Student: The target is a phage gp6-like head-tail connector protein from Bacilli, possibly just one domain of it.

Target sequence: MNLNEELLPSVKGTLGVTWTHRDKDILEMIDEGIAFLESRASPLYFSFDDKNNVARSSRKLLKEYCRYAWAGTAAYFENDYRSDILNLQITAASFERSRPK

The starting design, an 88-residue minibinder: MKSDKEVKKEGKKIIKAAKELLEILLKDENEDARKKAVANFLEKAGIDDKKDIKSLVKRLKKNAEDSDDEDSKIFGKFAEEIEKEFLD

Where does the binder sit?

Tutor: On a mostly helical site. The target stretch from Arg82 to Arg97 presents hydrophobic Leu86 and Ile90 among polar and charged neighbours, with a further patch at Ser39 to Ala41. All structures and binding effects here come from computational prediction, not laboratory measurement. Each variant is made from, and compared with, the best design so far: the incumbent.

Student: Does Val7Glu with Lys8Leu make the association less stable?

Tutor: Yes, it is predicted to become far less stable. In the binder's first helix, Val7 rests against target Ser39 and Arg40, and Lys8 against Ser39. The variant has no reliable placement on the target, so its new contacts are unknown. Either mutation could be responsible.

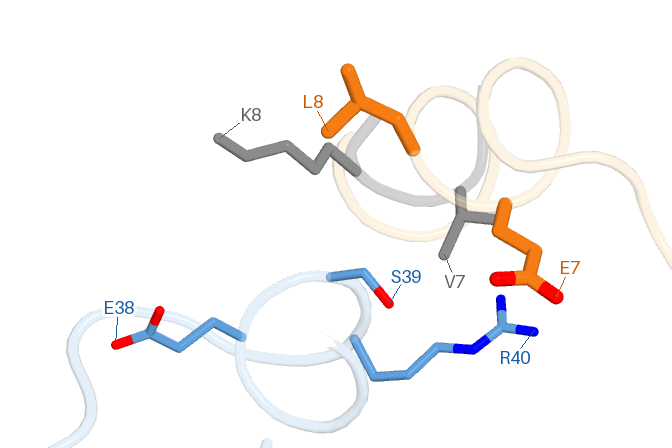
Val7Glu and Lys8Leu, with old side chains gray, new ones orange, and target Glu38, Ser39 and Arg40 blue. Here and below, any dashes link polar atoms that lie close in one sampled model; only those that persist from model to model count as bonds in the text.

Student: For Ile47Arg, which way does binding move?

Tutor: Sharply downward, in the prediction. Ile47, in a binder loop, lies against target Leu86. The arginine variant cannot be positioned with confidence, but a charged group is plausibly a poor partner for that leucine.

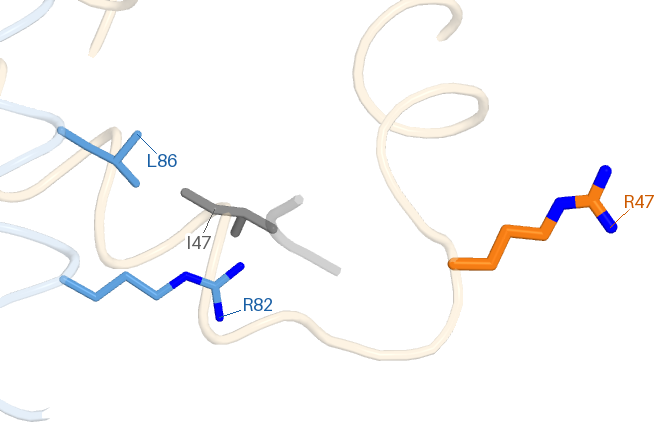
Ile47Arg laid onto the incumbent's pose, with target Arg82 and Leu86.

Student: Is Lys8Leu with Glu23Gln likely to make the binder stickier?

Tutor: No, it is expected to be far less sticky. Both sit in the binder's first helix, where Lys8 meets target Ser39 and Glu23 only grazes target Arg97. No dependable complex emerges. Lys8Leu is a suspect, appearing in both failed pairs, but neither isolates it.

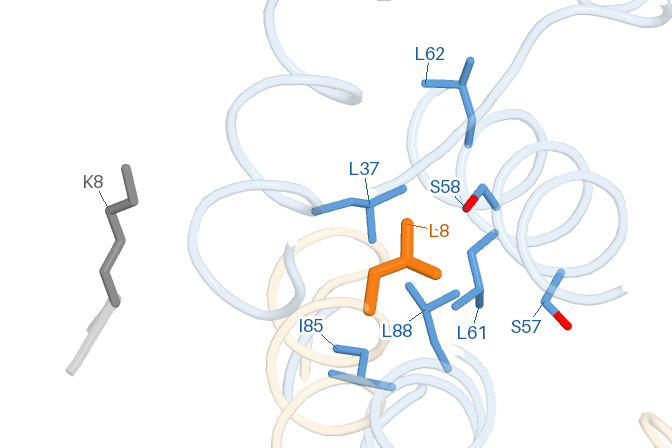
Lys8Leu laid onto the incumbent's pose, with target residues including Leu37, Leu61 and Ile85.

Student: How does Phe41Met with Asn63Lys rate?

Tutor: Very harmful to predicted binding. Phe41, in the binder's second helix, contacts target Ile90, while Asn63, in the third, hydrogen-bonds to target Thr91. The variant's placement is uncertain. Losing the aromatic ring, the neutral amide, or both could explain the decline.

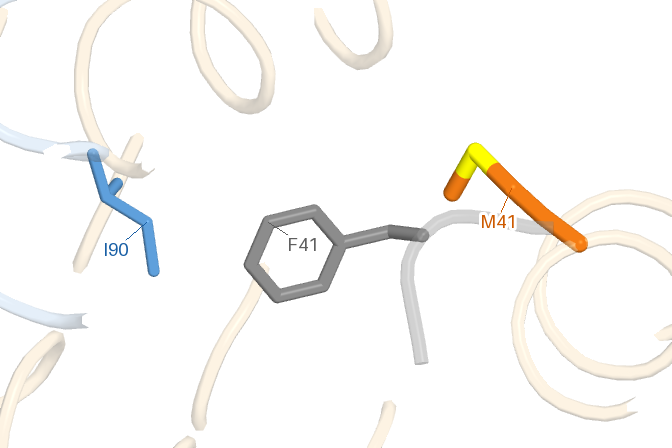
Phe41Met overlaid on the incumbent's pose, with target Ile90.

Student: Does Ala45Lys with Ser72Thr destabilize the association?

Tutor: Yes, the modelled association is much less stable. Ala45, in the binder's second helix, touches target Leu86 and makes a backbone hydrogen bond to target Arg82. Ser72, in the fourth, just brushes target Asn53. A lysine might be too long here or repel Arg82, but the paired mutations and unreliable structure leave that open.

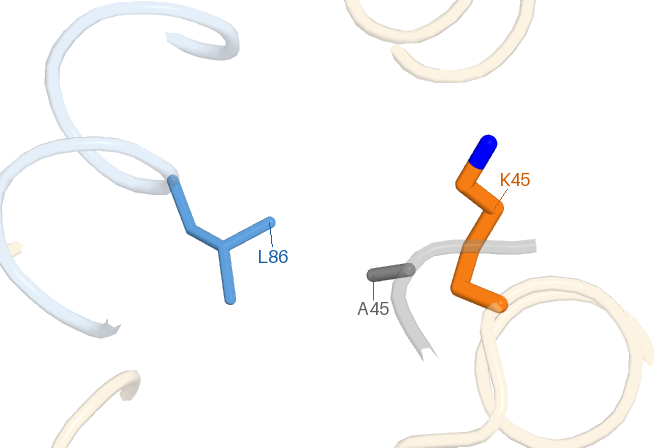
Ala45Lys overlaid on the incumbent's pose, with target Leu86.

Student: In which direction does Val7Leu take binding?

Tutor: Steeply downward, as computed. Binder Val7 fits against target Ser39 and Arg40, and with leucine no convincing arrangement appears. Both side chains are hydrophobic, so valine's compact shape may be what matters, which would also fit the Val7Glu pair.

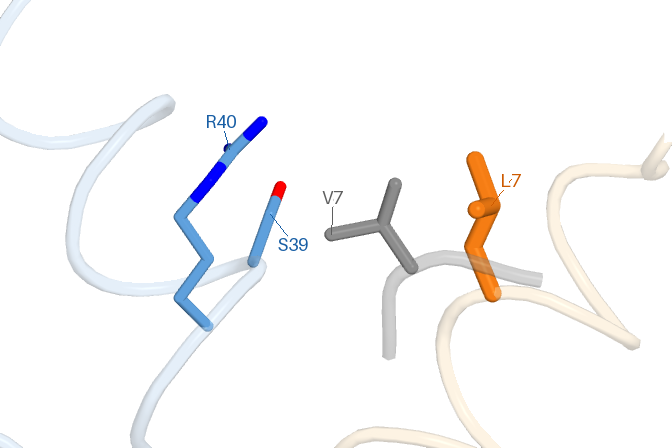
Val7Leu laid onto the incumbent's pose, with target Ser39 and Arg40.

Student: Is Asp71Glu likely to make the binder stickier?

Tutor: No, predicted binding is about unchanged. Asp71, in the binder's fourth helix, hydrogen-bonds to target Ser94. The longer glutamate keeps that bond and also reaches target Ser98, while binder Phe75 loses contact with target Thr91. The gain and loss may cancel. The starting design remains the incumbent.

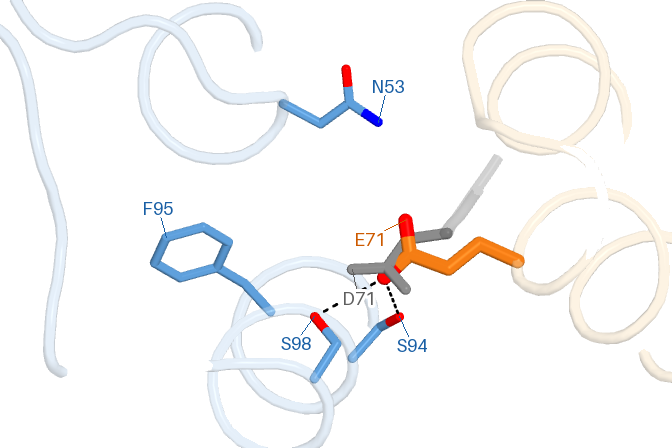
Asp71Glu with target Asn53, Ser94, Phe95 and Ser98.

Student: How would you rate Leu60Tyr?

Tutor: Very harmful, the prediction says. Leu60, in the binder's third helix, leans on target Ile90. Tyrosine's contacts cannot be trusted, but its large ring and polar hydroxyl may not suit a space that holds an aliphatic side chain.

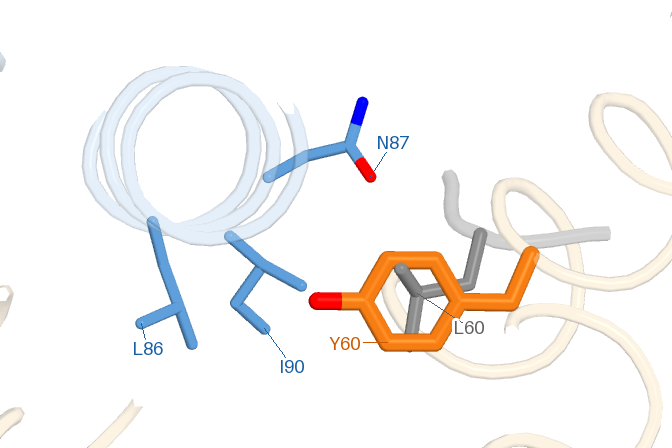
Leu60Tyr with target Leu86, Asn87 and Ile90.

Student: Does Arg59Tyr make the association less stable?

Tutor: Yes, predicted stability falls greatly. Arg59, in the binder's third helix, lies along target Asp84 and Asn87 and forms a salt bridge with Asp84, although it is also near the positive target Lys60. The variant has no clear binding position. The salt bridge, which tyrosine cannot make, probably outweighs that repulsion.

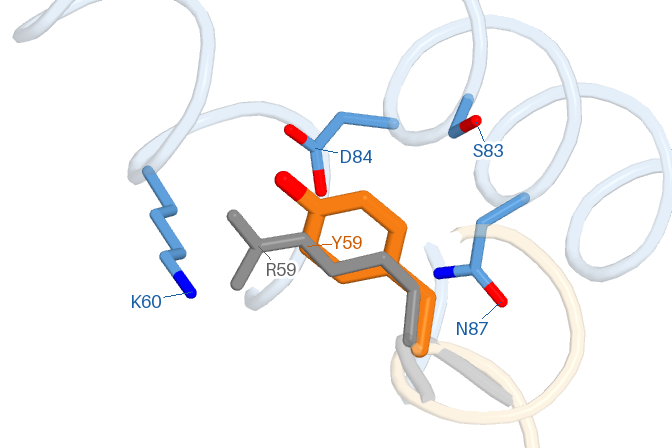
Arg59Tyr laid onto the incumbent's pose, with target Lys60, Ser83, Asp84 and Asn87.

Student: For Phe41Asp, what is the direction of any change?

Tutor: Downward: computed binding deteriorates severely. Binder Phe41 offers target Ile90 a broad nonpolar surface, which a short, charged aspartate presumably cannot replace, though the variant's contacts are unresolved. The Phe41Met pair is also consistent with a need for that ring.

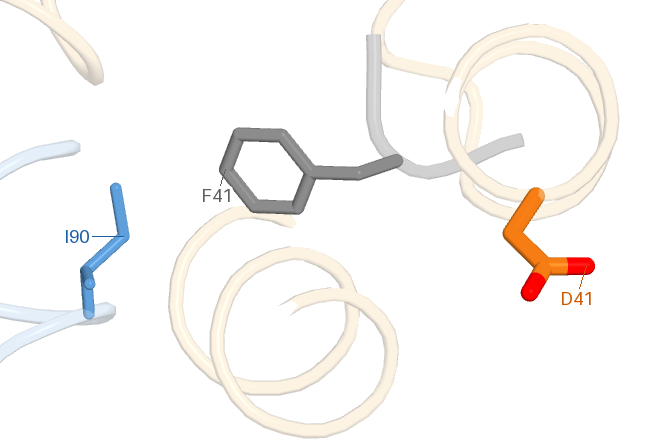
Phe41Asp overlaid on the incumbent's pose, with target Ile90.

Student: Is Val7Leu with Ala18Ile likely to give a stickier binder?

Tutor: No, it is predicted to be much less sticky. Ala18, in the binder's first helix, sits against target Ile90, and Val7 against target Ser39 and Arg40. The variant finds no trustworthy fit. Since Val7Leu alone already fares badly, this says little about Ala18Ile.

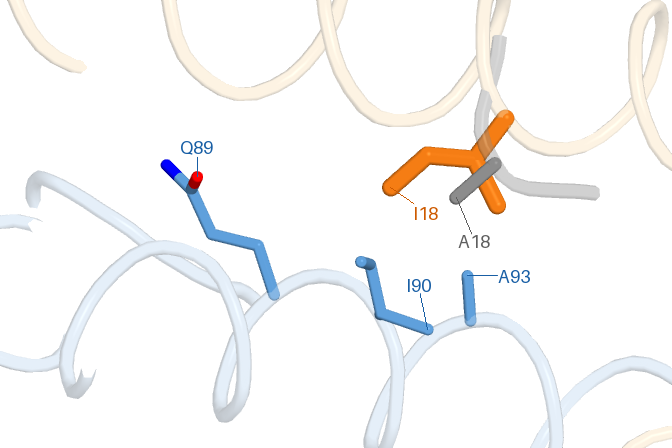
Ala18Ile with target Gln89, Ile90 and Ala93.

Student: How does Ile15Tyr rate as a modification?

Tutor: Strongly harmful to modelled binding. Ile15, in the binder's first helix, nestles among target Ala41, Gln89 and Ala93. Where the variant sits is doubtful, but tyrosine may be too bulky for that space.

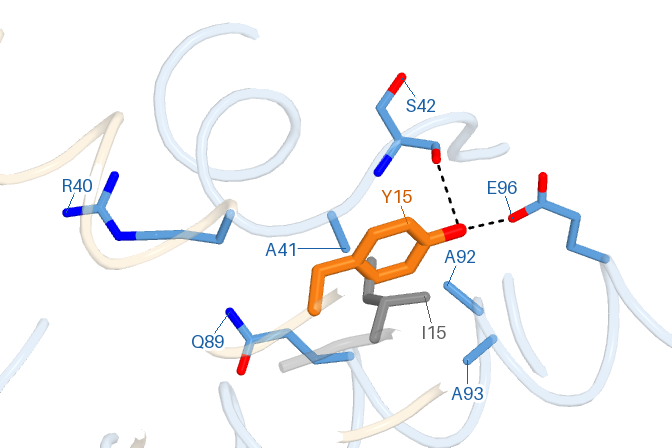
Ile15Tyr with target residues including Ala41, Gln89, Ala93 and Glu96.

Student: Does Leu22Ile with Asp66Glu make the association less stable?

Tutor: No, it is predicted to become more stable. In the binder's first helix, Ile22 keeps leucine's contacts with target Ala93 and Ser94. In the third, Asp66 has no consistent partner, whereas the longer Glu66 skims target Asn53, Arg56 and Lys60. Binder Ser55 loses its hydrogen bond to target Ser83. Bringing an acid toward those positive residues might help, as might isoleucine's shape, but neither mutation can be credited alone. Both carry forward in the new incumbent.

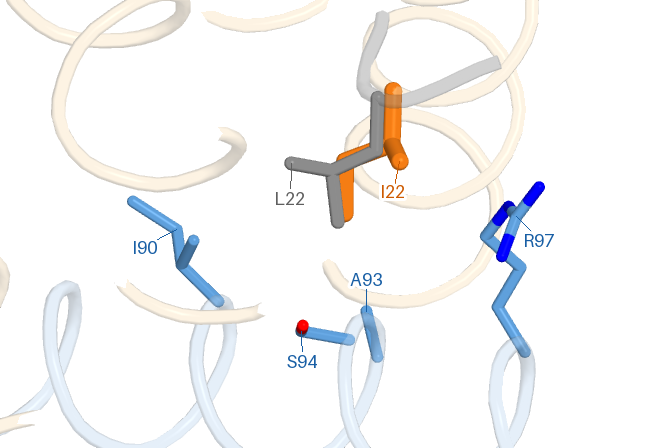
Leu22Ile with target Ile90, Ala93, Ser94 and Arg97.

Student: Which way does binding go with Ile47Lys?

Tutor: Far downward, by prediction. As with arginine, replacing the binder's loop isoleucine leaves no credible complex. Together, these variants suggest that target Leu86 needs a hydrophobic partner here instead of a long, positive side chain.

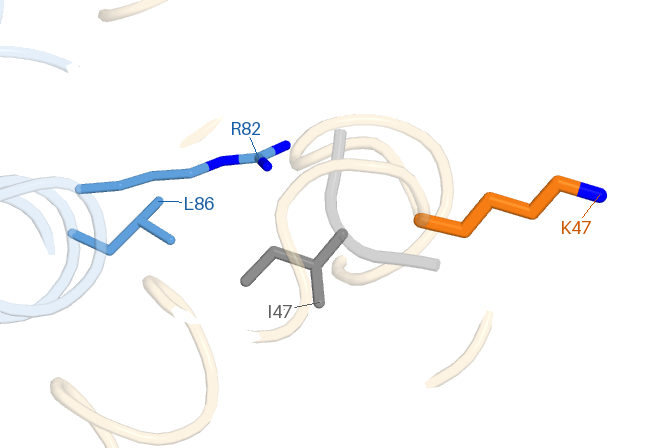
Ile47Lys laid onto the incumbent's pose, with target Arg82 and Leu86.

Student: Is Ala18Leu likely to make the binder stickier?

Tutor: No, it is expected to be far less sticky. Binder Ala18 touches only target Ile90, while leucine also reaches Gln89 and Ala93. However, contacts shift along the same helix. Binder Ile14 loses target Gln89. Binder Val7 trades its packing against target Ser39 and Arg40 for contact with target Phe36 and a backbone hydrogen bond to Arg40, and binder Glu10 gains a salt bridge to that arginine. The added bulk may push the helix out of its seat, costing more than the new contacts return.

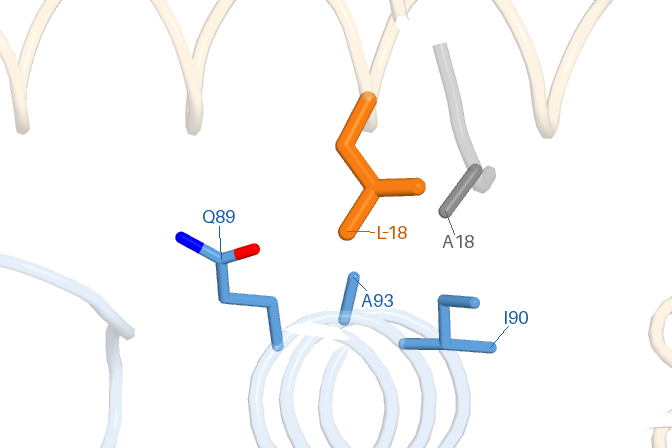
Ala18Leu with target Gln89, Ile90 and Ala93.

Student: How would you rate Leu60Ile?

Tutor: Highly beneficial to predicted binding, so it carries forward. Binder Ile60 meets target Ile90, as leucine does. Elsewhere, binder Ile22 gains contact with target Arg97, and binder Ser55 recovers its hydrogen bond to target Ser83. Unlike tyrosine, isoleucine keeps leucine's size and nonpolar character. Its branch lies closer to the backbone, which may let the helices settle better against the target.

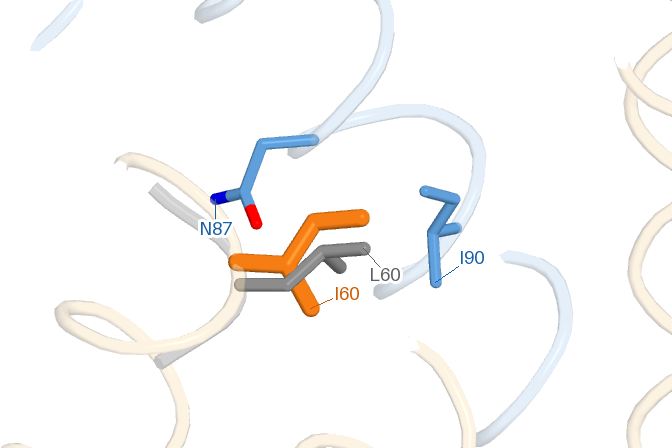
Leu60Ile with target Asn87 and Ile90.

Student: Which design is best overall?

Tutor: The one carrying Leu22Ile, Leu60Ile and Asp66Glu. It is predicted to bind far better than the start, with a confidently modelled interface.

Its sequence: MKSDKEVKKEGKKIIKAAKELIEILLKDENEDARKKAVANFLEKAGIDDKKDIKSLVKRIKKNAEESDDEDSKIFGKFAEEIEKEFLD

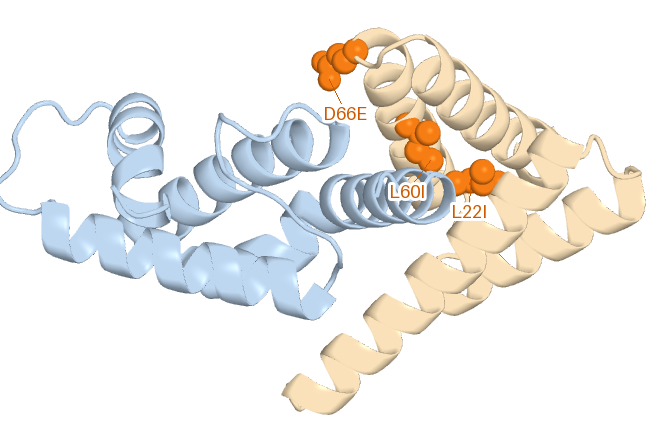
The whole final complex, with the target pale blue, the binder pale orange, and side chains that differ from the start as orange spheres.

Student: What does this target want from a binder?

Tutor: The predictions favor a closely fitted hydrophobic centre. Binder Ala18, Phe41, Ile60, Phe75 and Phe78 surround target Ile90, while binder Ile14, Ala45, Ile47 and Leu56 cover target Leu86. Among the binder residues compared, they favor small alanine at 18, valine at 7, phenylalanine at 41, and isoleucine at 15, 47 and 60. Ile22 and Glu66 are supported only as a pair.

Around that centre, they favor polar partners: binder Arg59 for target Asp84, and either acid at binder position 71 for target Ser94. The modelled interface also pairs binder Lys19 with target Glu96, binder Asp52 with target Arg82, and binder Asn63 with target Asn87 and Thr91, though no variant isolates their contributions.

They disfavor charge at binder positions 41 and 47, and extra bulk at 7, 15, 18 and 60. On this surface, the predictions favor refining a hydrophobic side chain's shape over enlarging it to reach more of the target.